# An antibody Fv against a Desulfovibrio response regulator receiver protein

The starting design was an antibody Fv seated against helices and loops of a response regulator receiver protein from Desulfovibrio.

Target sequence: MKRSILLQTGRPAVFAAFVEELERQGCAVTTVADAEACKKSVQGHAPALVVLDSASQEQAKQDVIDIMRVNALVHTAVVSDMPEDVFHDVMEGLGILASLPTSPAAEDARRVTRLLTELQA

Starting design: VH: QVQLVQSGAEVKKPGASVKVSCKAFGYTSTDNLMHWVRQAPGQGLEWVGWIVPKWGVTNYAQKFQGRVTMTRDTSISTAYMELSRLRSDDTAVYYCARPPGGLYHRHLMAYWGQGTMVTVSS VL: DIQMTQSPSSVSASVGDRVTIACRASQSNVEGYNWYQQRPGKAPQLLIYAASKLQSGVPSRFSGSGSGTDFTLTINSLQPEDFATYYCQQHYANVWTFGGGTKLEIK

Modelled complex:
Amino acid sequence: MKRSILLQTGRPAVFAAFVEELERQGCAVTTVADAEACKKSVQGHAPALVVLDSASQEQAKQDVIDIMRVNALVHTAVVSDMPEDVFHDVMEGLGILASLPTSPAAEDARRVTRLLTELQA
Amino acid sequence: QVQLVQSGAEVKKPGASVKVSCKAFGYTSTDNLMHWVRQAPGQGLEWVGWIVPKWGVTNYAQKFQGRVTMTRDTSISTAYMELSRLRSDDTAVYYCARPPGGLYHRHLMAYWGQGTMVTVSS
Amino acid sequence: DIQMTQSPSSVSASVGDRVTIACRASQSNVEGYNWYQQRPGKAPQLLIYAASKLQSGVPSRFSGSGSGTDFTLTINSLQPEDFATYYCQQHYANVWTFGGGTKLEIK
């Protein structure tokens, strides 16, 4: 079965390598521009993962909460410039699968797909 | 080993409110969800809602929207469910339940409290 | 609302028997088909999650199977402690729905 990944970003070109690698891994990637489109898409079809490229750290937290309120089973990954240990302290309890750097690369896509596969094992 | 210990039985009149507590012992995580489930006498299980204790984020079954409020006091590892404008058909055992921890199984009800009987009668 | 139809509503069986309990959901779910056991006067206990995975400490005589909308719980070689009520449960779009239960009684 093909994993569906929903990407929320106002900067789609930044994710070109990331998306290409996800698709090479067999994922189907849908990109939306804002939080409302993201919530509507999640309501219509529960993706395996939502990747959130939010405008700020505070907005990212709210966007994760909004997704949880739509469907708590949907995993999230958050684009962040925080060091990973700081990110985990600040965002603990929201069930976030991973943080991603501000310009995600193919290796980040491989890391995300590995994590999703481990969750299914 | 997680244990969930709930507050004692309550007898209420129609129109009143009840607040049930659920204290967690032995858990090592501020994990994402605490579920509340009820069971009317001789009946099946009915999901009421969940709370994320760390953030106070809640999600309620539509049947209970506007009548249920879930809160917490993280300093004493306790979650609460308050049900208002009680009716006789709210008579039930109310359970808290939570997942085993971690990201993967947040939907599971792996650990259950002992239940709190709430009786609503005239 | 998501509906869960569980059958039979009750079954009489003897120690050593094999029992199968069925559950049908009104909507498909690729995750979160779970089974619970509830002994009289006790809280429910998780038996099976993800349709077929046994919770830690659950005896191997319990098994689950199914996909889409149709799921089963099978108990091989019933033991005295297995006489209880069994509930299926699914979750979909932040709604957790239980079946009506199957009471397993000693014959």
């Amino acid at each position: 079965m093909k994993r569906s990944i929903l990407l929320q970003t106002g900067r789609p070109a930044v994710f070109a390598a990331f998306v290409e690698e996800l698709e090479r891994q067999g994922c189907a990637v849908t990109t939306v521009a804002d939080a409302e489109a993201c919530k509507k898409s999640v309501q219509g079809h529960a993706p395996a993962l939502v990747v959130l490229d939010s405008a700020s750290q505070e907005q990212a937290k709210q966007d994760v909460i909004d997704i949880m309120r739509v469907n708590a089973l949907v995993h999230t990954a958050v684009v962040s410039d925080m060091p990973e240990d700081v990110f985990h302290d600040v965002m603990e309890g929201l069930g976030i699968l991973a943080s991603l750097p501000t310009s995600p690369a193919a290796e980040d896509a491989r890391r995300v797909t590995r994590l999703l596969t481990e969750l299914q094992a | 080993q997680v244990q969930l210990v709930q507050s004692g039985a309550e007898v209420k009149k129609p129109g009143a409110s009840v607040k049930v507590s659920c204290k967690a012992f032995g858990y090592t995580s501020t994990d994402n969800l605490m579920h509340w489930v009820r069971q009317a006498p001789g009946q099946g299980l009915e999901w009421v809602g969940w709370i994320v204790p760390k953030w106070g984020v809640t999600n309620y079954a539509q049947k209970f929207q506007g009548r249920v409020t879930m809160t917490r006091d993280t300093s004493i590892s306790t979650a609460y469910m308050e049900l208002s404008r009680l009716r006789s058909d709210d008579t039930a055992v109310y359970y808290c339940a939570r997942p085993p921890g971690g990201l993967y199984h947040r939907h599971l009800m792996a650990y259950w409290g002992q239940g709190t009987m709430v009786t609503v009668s005239s | 609302d998501i509906q869960m139809t569980q059958s039979p509503s009750s079954v009489s069986a003897s120690v050593g028997d094999r029992v199968t309990i069925a559950c049908r959901a009104s909507q498909s779910n690729v995750e979160g088909y779970n089974w619970y056991q509830q002994r009289p006067g006790k809280a429910p206990q998780l038996l099976i999650y993800a349709a077929s995975k046994l919770q830690s400490g659950v005896p191997s005589r319990f098994s689950g199977s199914g996909s889409g909308t149709d799921f089963t719980l099978t108990i091989n070689s019933l033991q005295p402690e297995d006489f209880a009520t069994y509930y299926c449960q699914q979750h979909y779009a932040n709604v957790w729905t239980f079946g009506g239960g199957t009471k397993l009684e000693i014959k």

Numbering is sequential along each chain, and residues without a heavy-chain or light-chain label belong to the target. The structures and binding effects, however plausible, were computed rather than measured.

Heavy-chain W50, W55 and V57 covered the helix carrying K61, I65, M68 and R69, along with nearby loop residues. Light-chain N94 and heavy-chain R106 hydrogen-bonded to the backbone around A72, while light-chain H91 and heavy-chain H107 lay against L73. Heavy-chain K54 formed a salt bridge with E92, and heavy-chain Y104 reached L119.

## 1. Light-chain N94D

This mutant ranked worse than the start, which remained the incumbent. The asparagine had hydrogen-bonded to the backbone of M68, R69 and A72. Aspartate could not be placed reliably, but it cannot donate to backbone carbonyls, which may explain the loss.

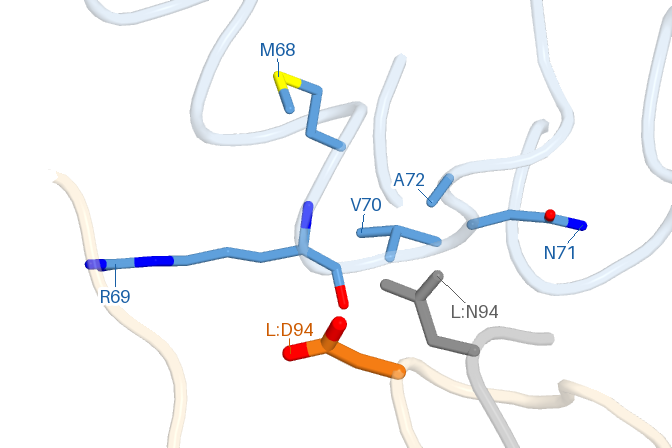
Light-chain N94D near M68, R69 and A72, with the old side chain gray, the new one orange and target residues blue. Throughout, dashed lines are the polar contacts of just the one model drawn; the text goes by what most predictions agree on, which may be fewer bonds.

## 2. Light-chain A93Q

Predicted affinity increased, and this mutant became the incumbent. Alanine had only grazed V70 and N71, whereas glutamine rested on Q43 and hydrogen-bonded to its backbone. The longer polar side chain apparently brought another helix within reach.

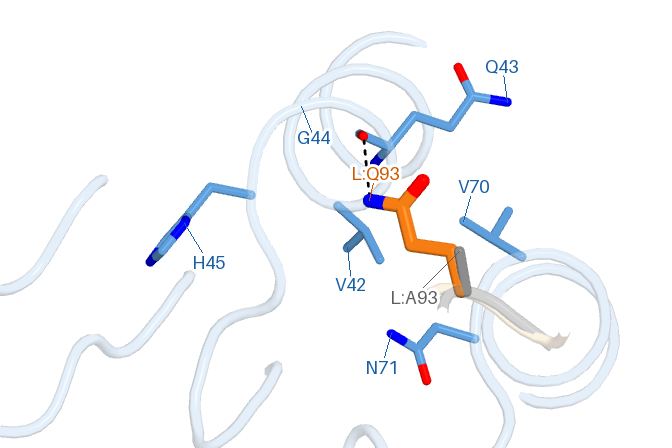
Light-chain A93Q near Q43, V70 and N71.

## 3. Heavy-chain R106I/light-chain Q93I

The pair ranked far worse. Arginine had bonded to the backbone of A72, L94 and G95, and glutamine to that of Q43. Isoleucine side chains cannot make such bonds, but the modelled pose was uncertain, and neither edit could be blamed alone.

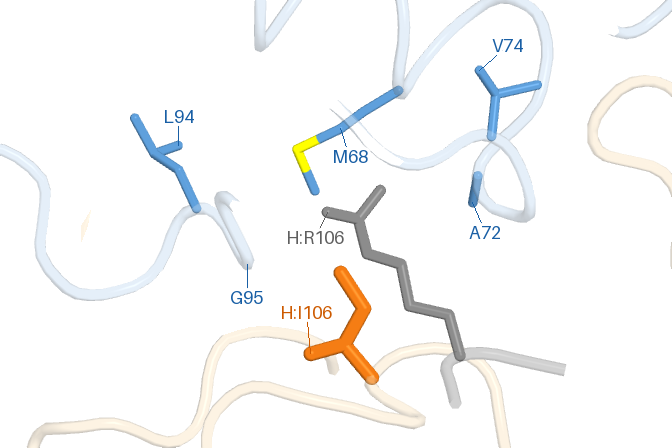
Heavy-chain R106I near A72, L94 and G95.

## 4. Heavy-chain L33H

Predicted affinity fell sharply. Leucine had made only glancing contact with M68 and A72, and the mutant gave no trustworthy pose. A polar ring may fit poorly beside these nonpolar residues, though the contacts did not explain so large a loss.

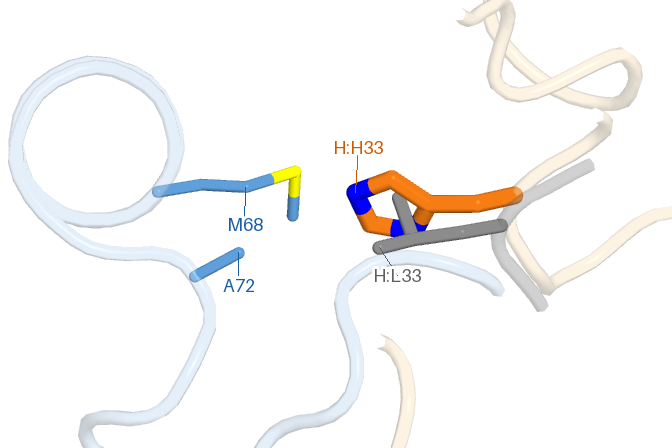
Heavy-chain L33H beside M68 and A72.

## 5. Heavy-chain Y104K

This edit was expected to enhance affinity and was carried forward. In the incumbent, tyrosine had no persistent target contact. Lysine lay along L119 and hydrogen-bonded to the backbone of A121, so a flexible stem with a positive tip seemed to suit the target's C-terminal end.

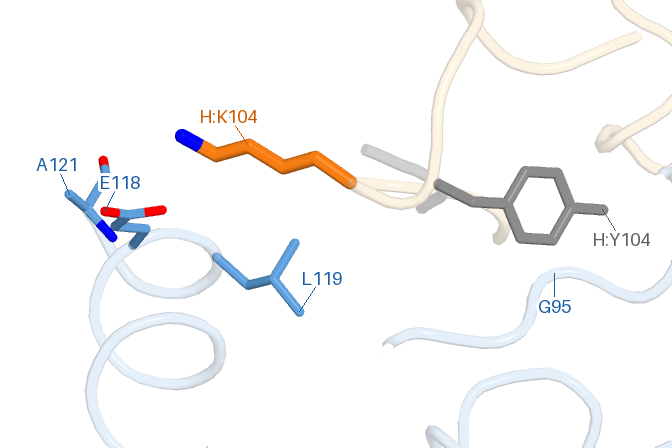
Heavy-chain Y104K near L119 and A121.

## 6. Light-chain H91D

The mutant ranked worse. Histidine had packed against L73, which aspartate scarcely reached, and heavy-chain N59 lost its bond to the R69 backbone. A short, charged side chain was probably a poor partner for leucine.

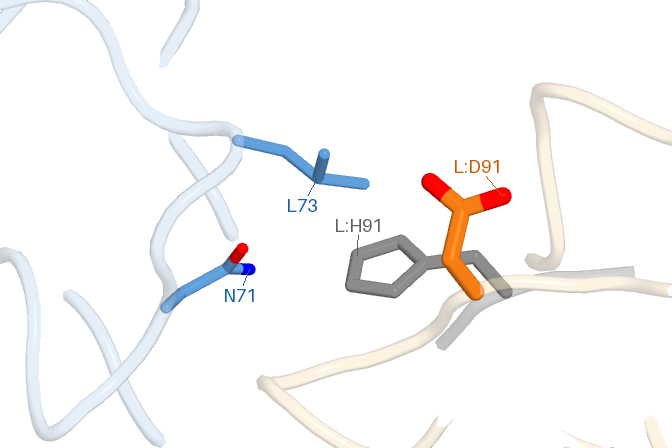
Light-chain H91D beside N71 and L73.

## 7. Heavy-chain V52H

Predicted affinity rose, giving a new incumbent. Valine had just brushed M68 and G93; histidine packed against both and bonded to the G93 backbone, plausibly filling a gap between helix and loop. Other contacts shifted too: heavy-chain V57 replaced heavy-chain W50 against M68, and heavy-chain R106 engaged L73.

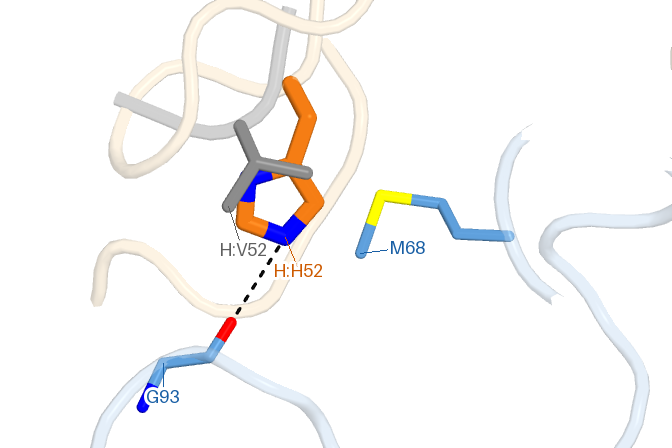
Heavy-chain V52H with M68 and G93.

## 8. Heavy-chain W50G

A large drop in predicted affinity followed. Tryptophan had covered A72, and glycine made no lasting contact. Removing the ring probably left a cavity and may also have loosened the surrounding binder loop.

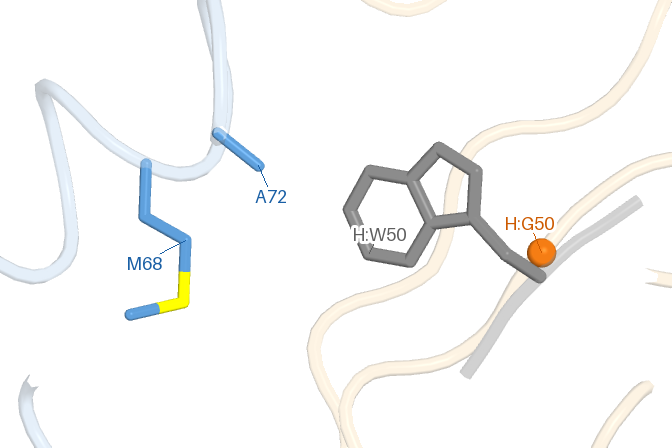
Heavy-chain W50G near M68 and A72.

## 9. Heavy-chain R106T

Threonine ranked worse. Arginine had packed against L73 and hydrogen-bonded to both its backbone and H75, while threonine kept only a faint touch on L73. Polarity without reach was apparently insufficient.

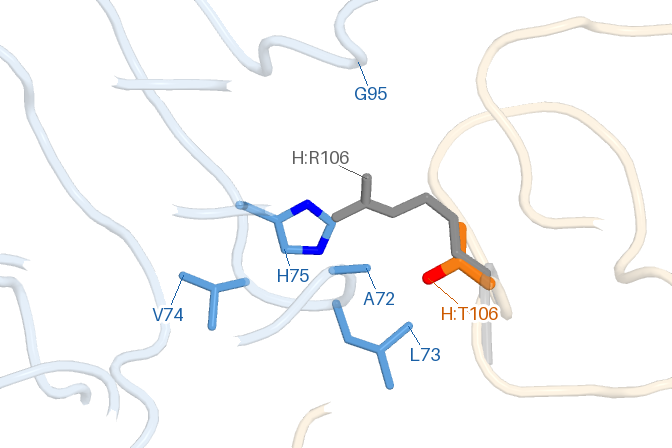
Heavy-chain R106T near L73 and H75.

## 10. Heavy-chain H107I

This edit was expected to reduce affinity. Isoleucine kept histidine's contact with L73 and added A72, but heavy-chain L33 lost A72 and heavy-chain R106 stopped packing against L73. Despite gains elsewhere, the branched side chain may have crowded out useful neighbours.

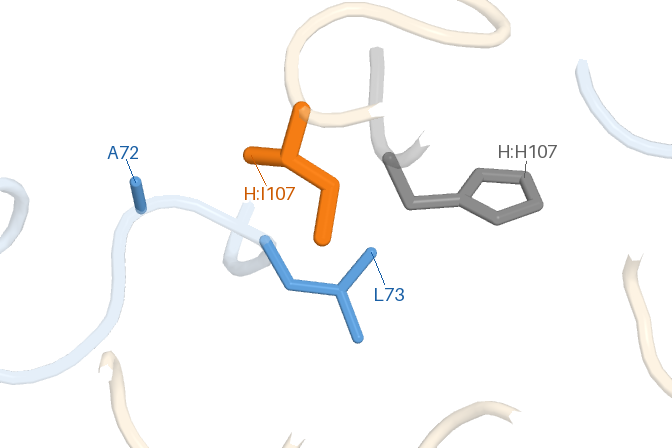
Heavy-chain H107I beside A72 and L73.

## 11. Heavy-chain K104L/light-chain W96F

Together these edits ranked far worse. Leucine still met L119 but lacked lysine's bond to A121, and phenylalanine lost tryptophan's hold on L73. Heavy-chain R106 also let go of L73. Either edit, or both, could have been responsible.

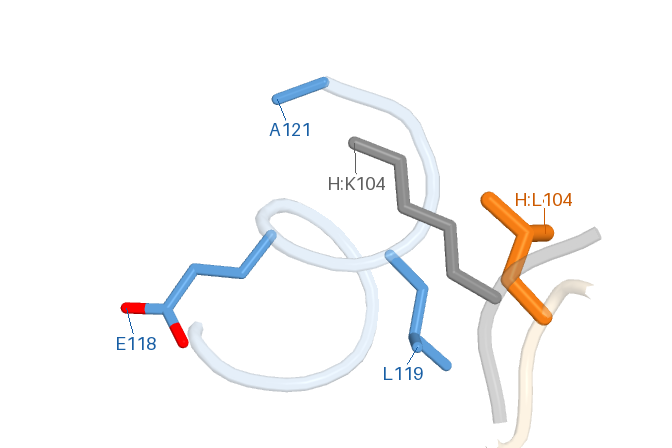
Heavy-chain K104L near L119 and A121.

## 12. Heavy-chain D31S

Predicted affinity was essentially unchanged, and the incumbent stayed. Aspartate had skimmed G93 and G95, while serine settled against G93. The closer contact brought no evident benefit, and the charge seemed dispensable.

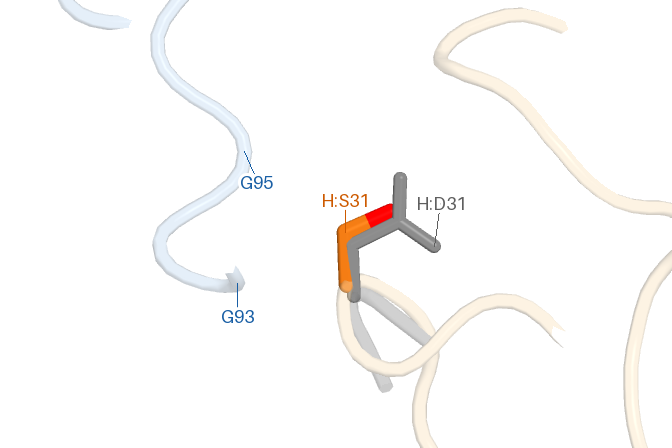
Heavy-chain D31S beside G93 and G95.

## 13. Heavy-chain K104Y

Restoring tyrosine greatly decreased predicted affinity. The ring packed against L119, but the A121 bond disappeared, as did the bonds from heavy-chain R106 to L73 and H75. This suggested that lysine offered more than cover for L119.

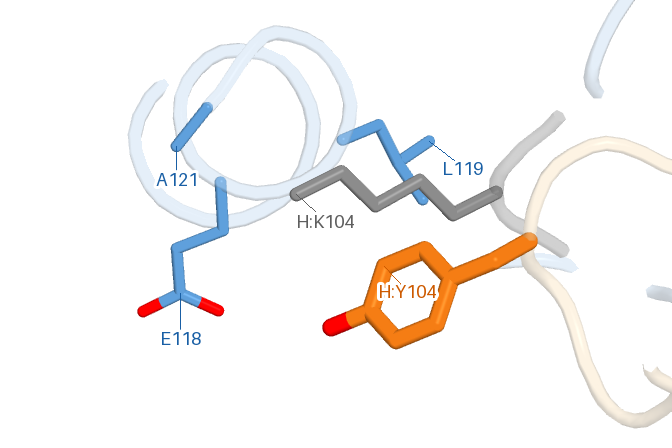
Heavy-chain K104Y near E118, L119 and A121.

## 14. Light-chain Y92I

This mutant ranked about level with the incumbent and was not kept. Neither side chain engaged the target consistently, which probably explained the tolerance.

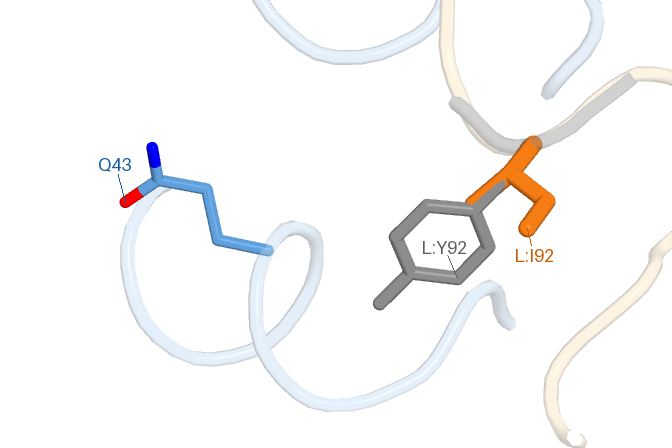
Light-chain Y92I with Q43.

## 15. Heavy-chain V57S

Serine was expected to reduce affinity substantially. Valine had lain against M68 and R69, and serine retained only R69. Backbone bonds from heavy-chain H52 to G93 and light-chain N94 to M68 also vanished, suggesting that this small hydrophobic contact helped seat the wider interface.

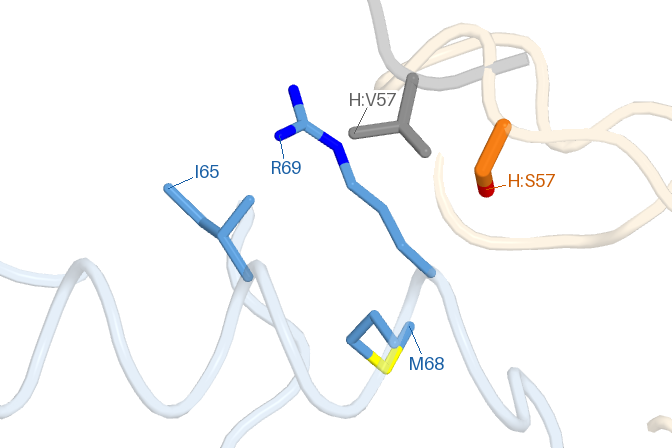
Heavy-chain V57S near I65, M68 and R69.

## 16. Heavy-chain H107G/A110L

The double mutant ranked better and became the incumbent. Glycine gave up most of histidine's contact with L73, and neither alanine nor leucine at heavy-chain position 110 held the target. The contacts did not explain the gain; a change in loop shape was possible, but neither edit was tested alone.

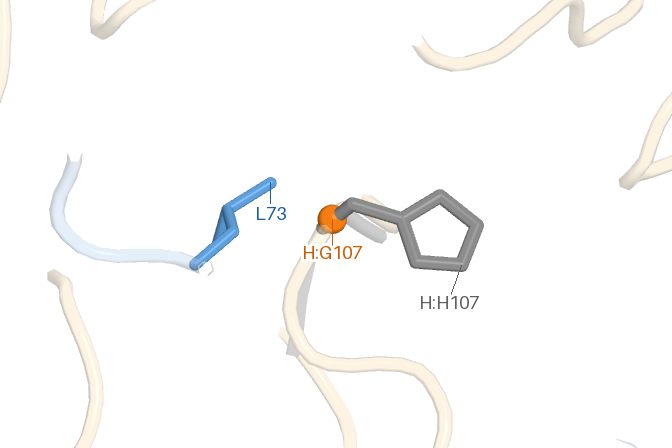
Heavy-chain H107G beside L73.

## 17. Light-chain E31S

Predicted affinity held about steady, so the incumbent was retained. Glutamate had hydrogen-bonded to N71, and serine made no stable contact. That bond perhaps did little more than repay the cost of removing water from a charged group.

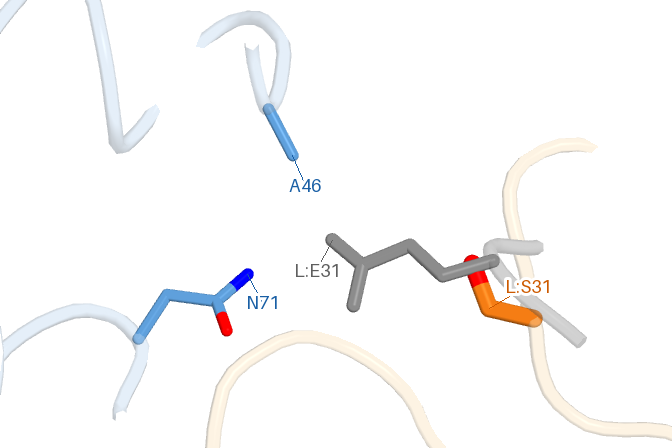
Light-chain E31S near A46 and N71.

## The best design and what the target wants

Mutant 16 was the best overall and ranked far better than the start. It carried light-chain A93Q and heavy-chain V52H/Y104K/H107G/A110L, and its interface was predicted with confidence.

Final design: VH: QVQLVQSGAEVKKPGASVKVSCKAFGYTSTDNLMHWVRQAPGQGLEWVGWIHPKWGVTNYAQKFQGRVTMTRDTSISTAYMELSRLRSDDTAVYYCARPPGGLKHRGLMLYWGQGTMVTVSS VL: DIQMTQSPSSVSASVGDRVTIACRASQSNVEGYNWYQQRPGKAPQLLIYAASKLQSGVPSRFSGSGSGTDFTLTINSLQPEDFATYYCQQHYQNVWTFGGGTKLEIK

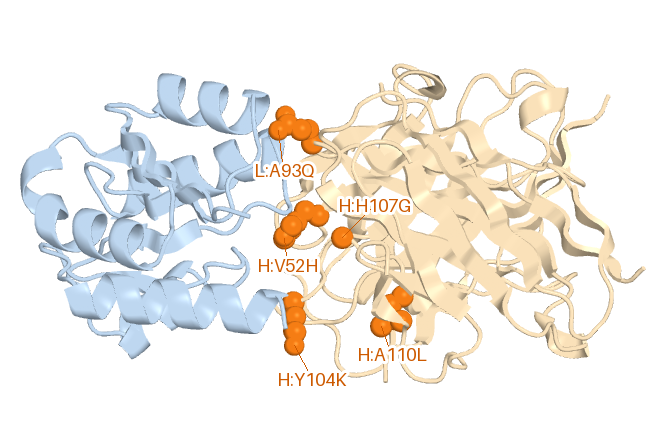
The final complex, with the target pale blue, the binder pale orange and side chains that differ from the start as orange spheres.

The predictions favored hydrogen-bond donors able to reach exposed target backbone. In the final model, light-chain N94 bonded to M68, R69, V70 and A72, light-chain Q93 to V42 and Q43, and heavy-chain R106 to L73 as well as the H75 side chain. Histidine at heavy-chain 52 and lysine at heavy-chain 104 were also preferred, although that model retained their packing against M68 and L119, respectively, without their backbone bonds.

They also favored snug packing around M68, A72 and L73: aliphatic side chains at heavy-chain 33 and 57, and rings at heavy-chain 50, light-chain 91 and possibly light-chain 96. Glycine at heavy-chain 107 was favored together with leucine at heavy-chain 110. Position 31 of either chain and light-chain 92 tolerated the edits tried.

On these predictions, the things to avoid were aspartate at light-chain 91 or 94, shorter side chains at heavy-chain 50 or 106, polar replacements at heavy-chain 33 or 57, tyrosine at heavy-chain 104, and branched bulk at heavy-chain 107.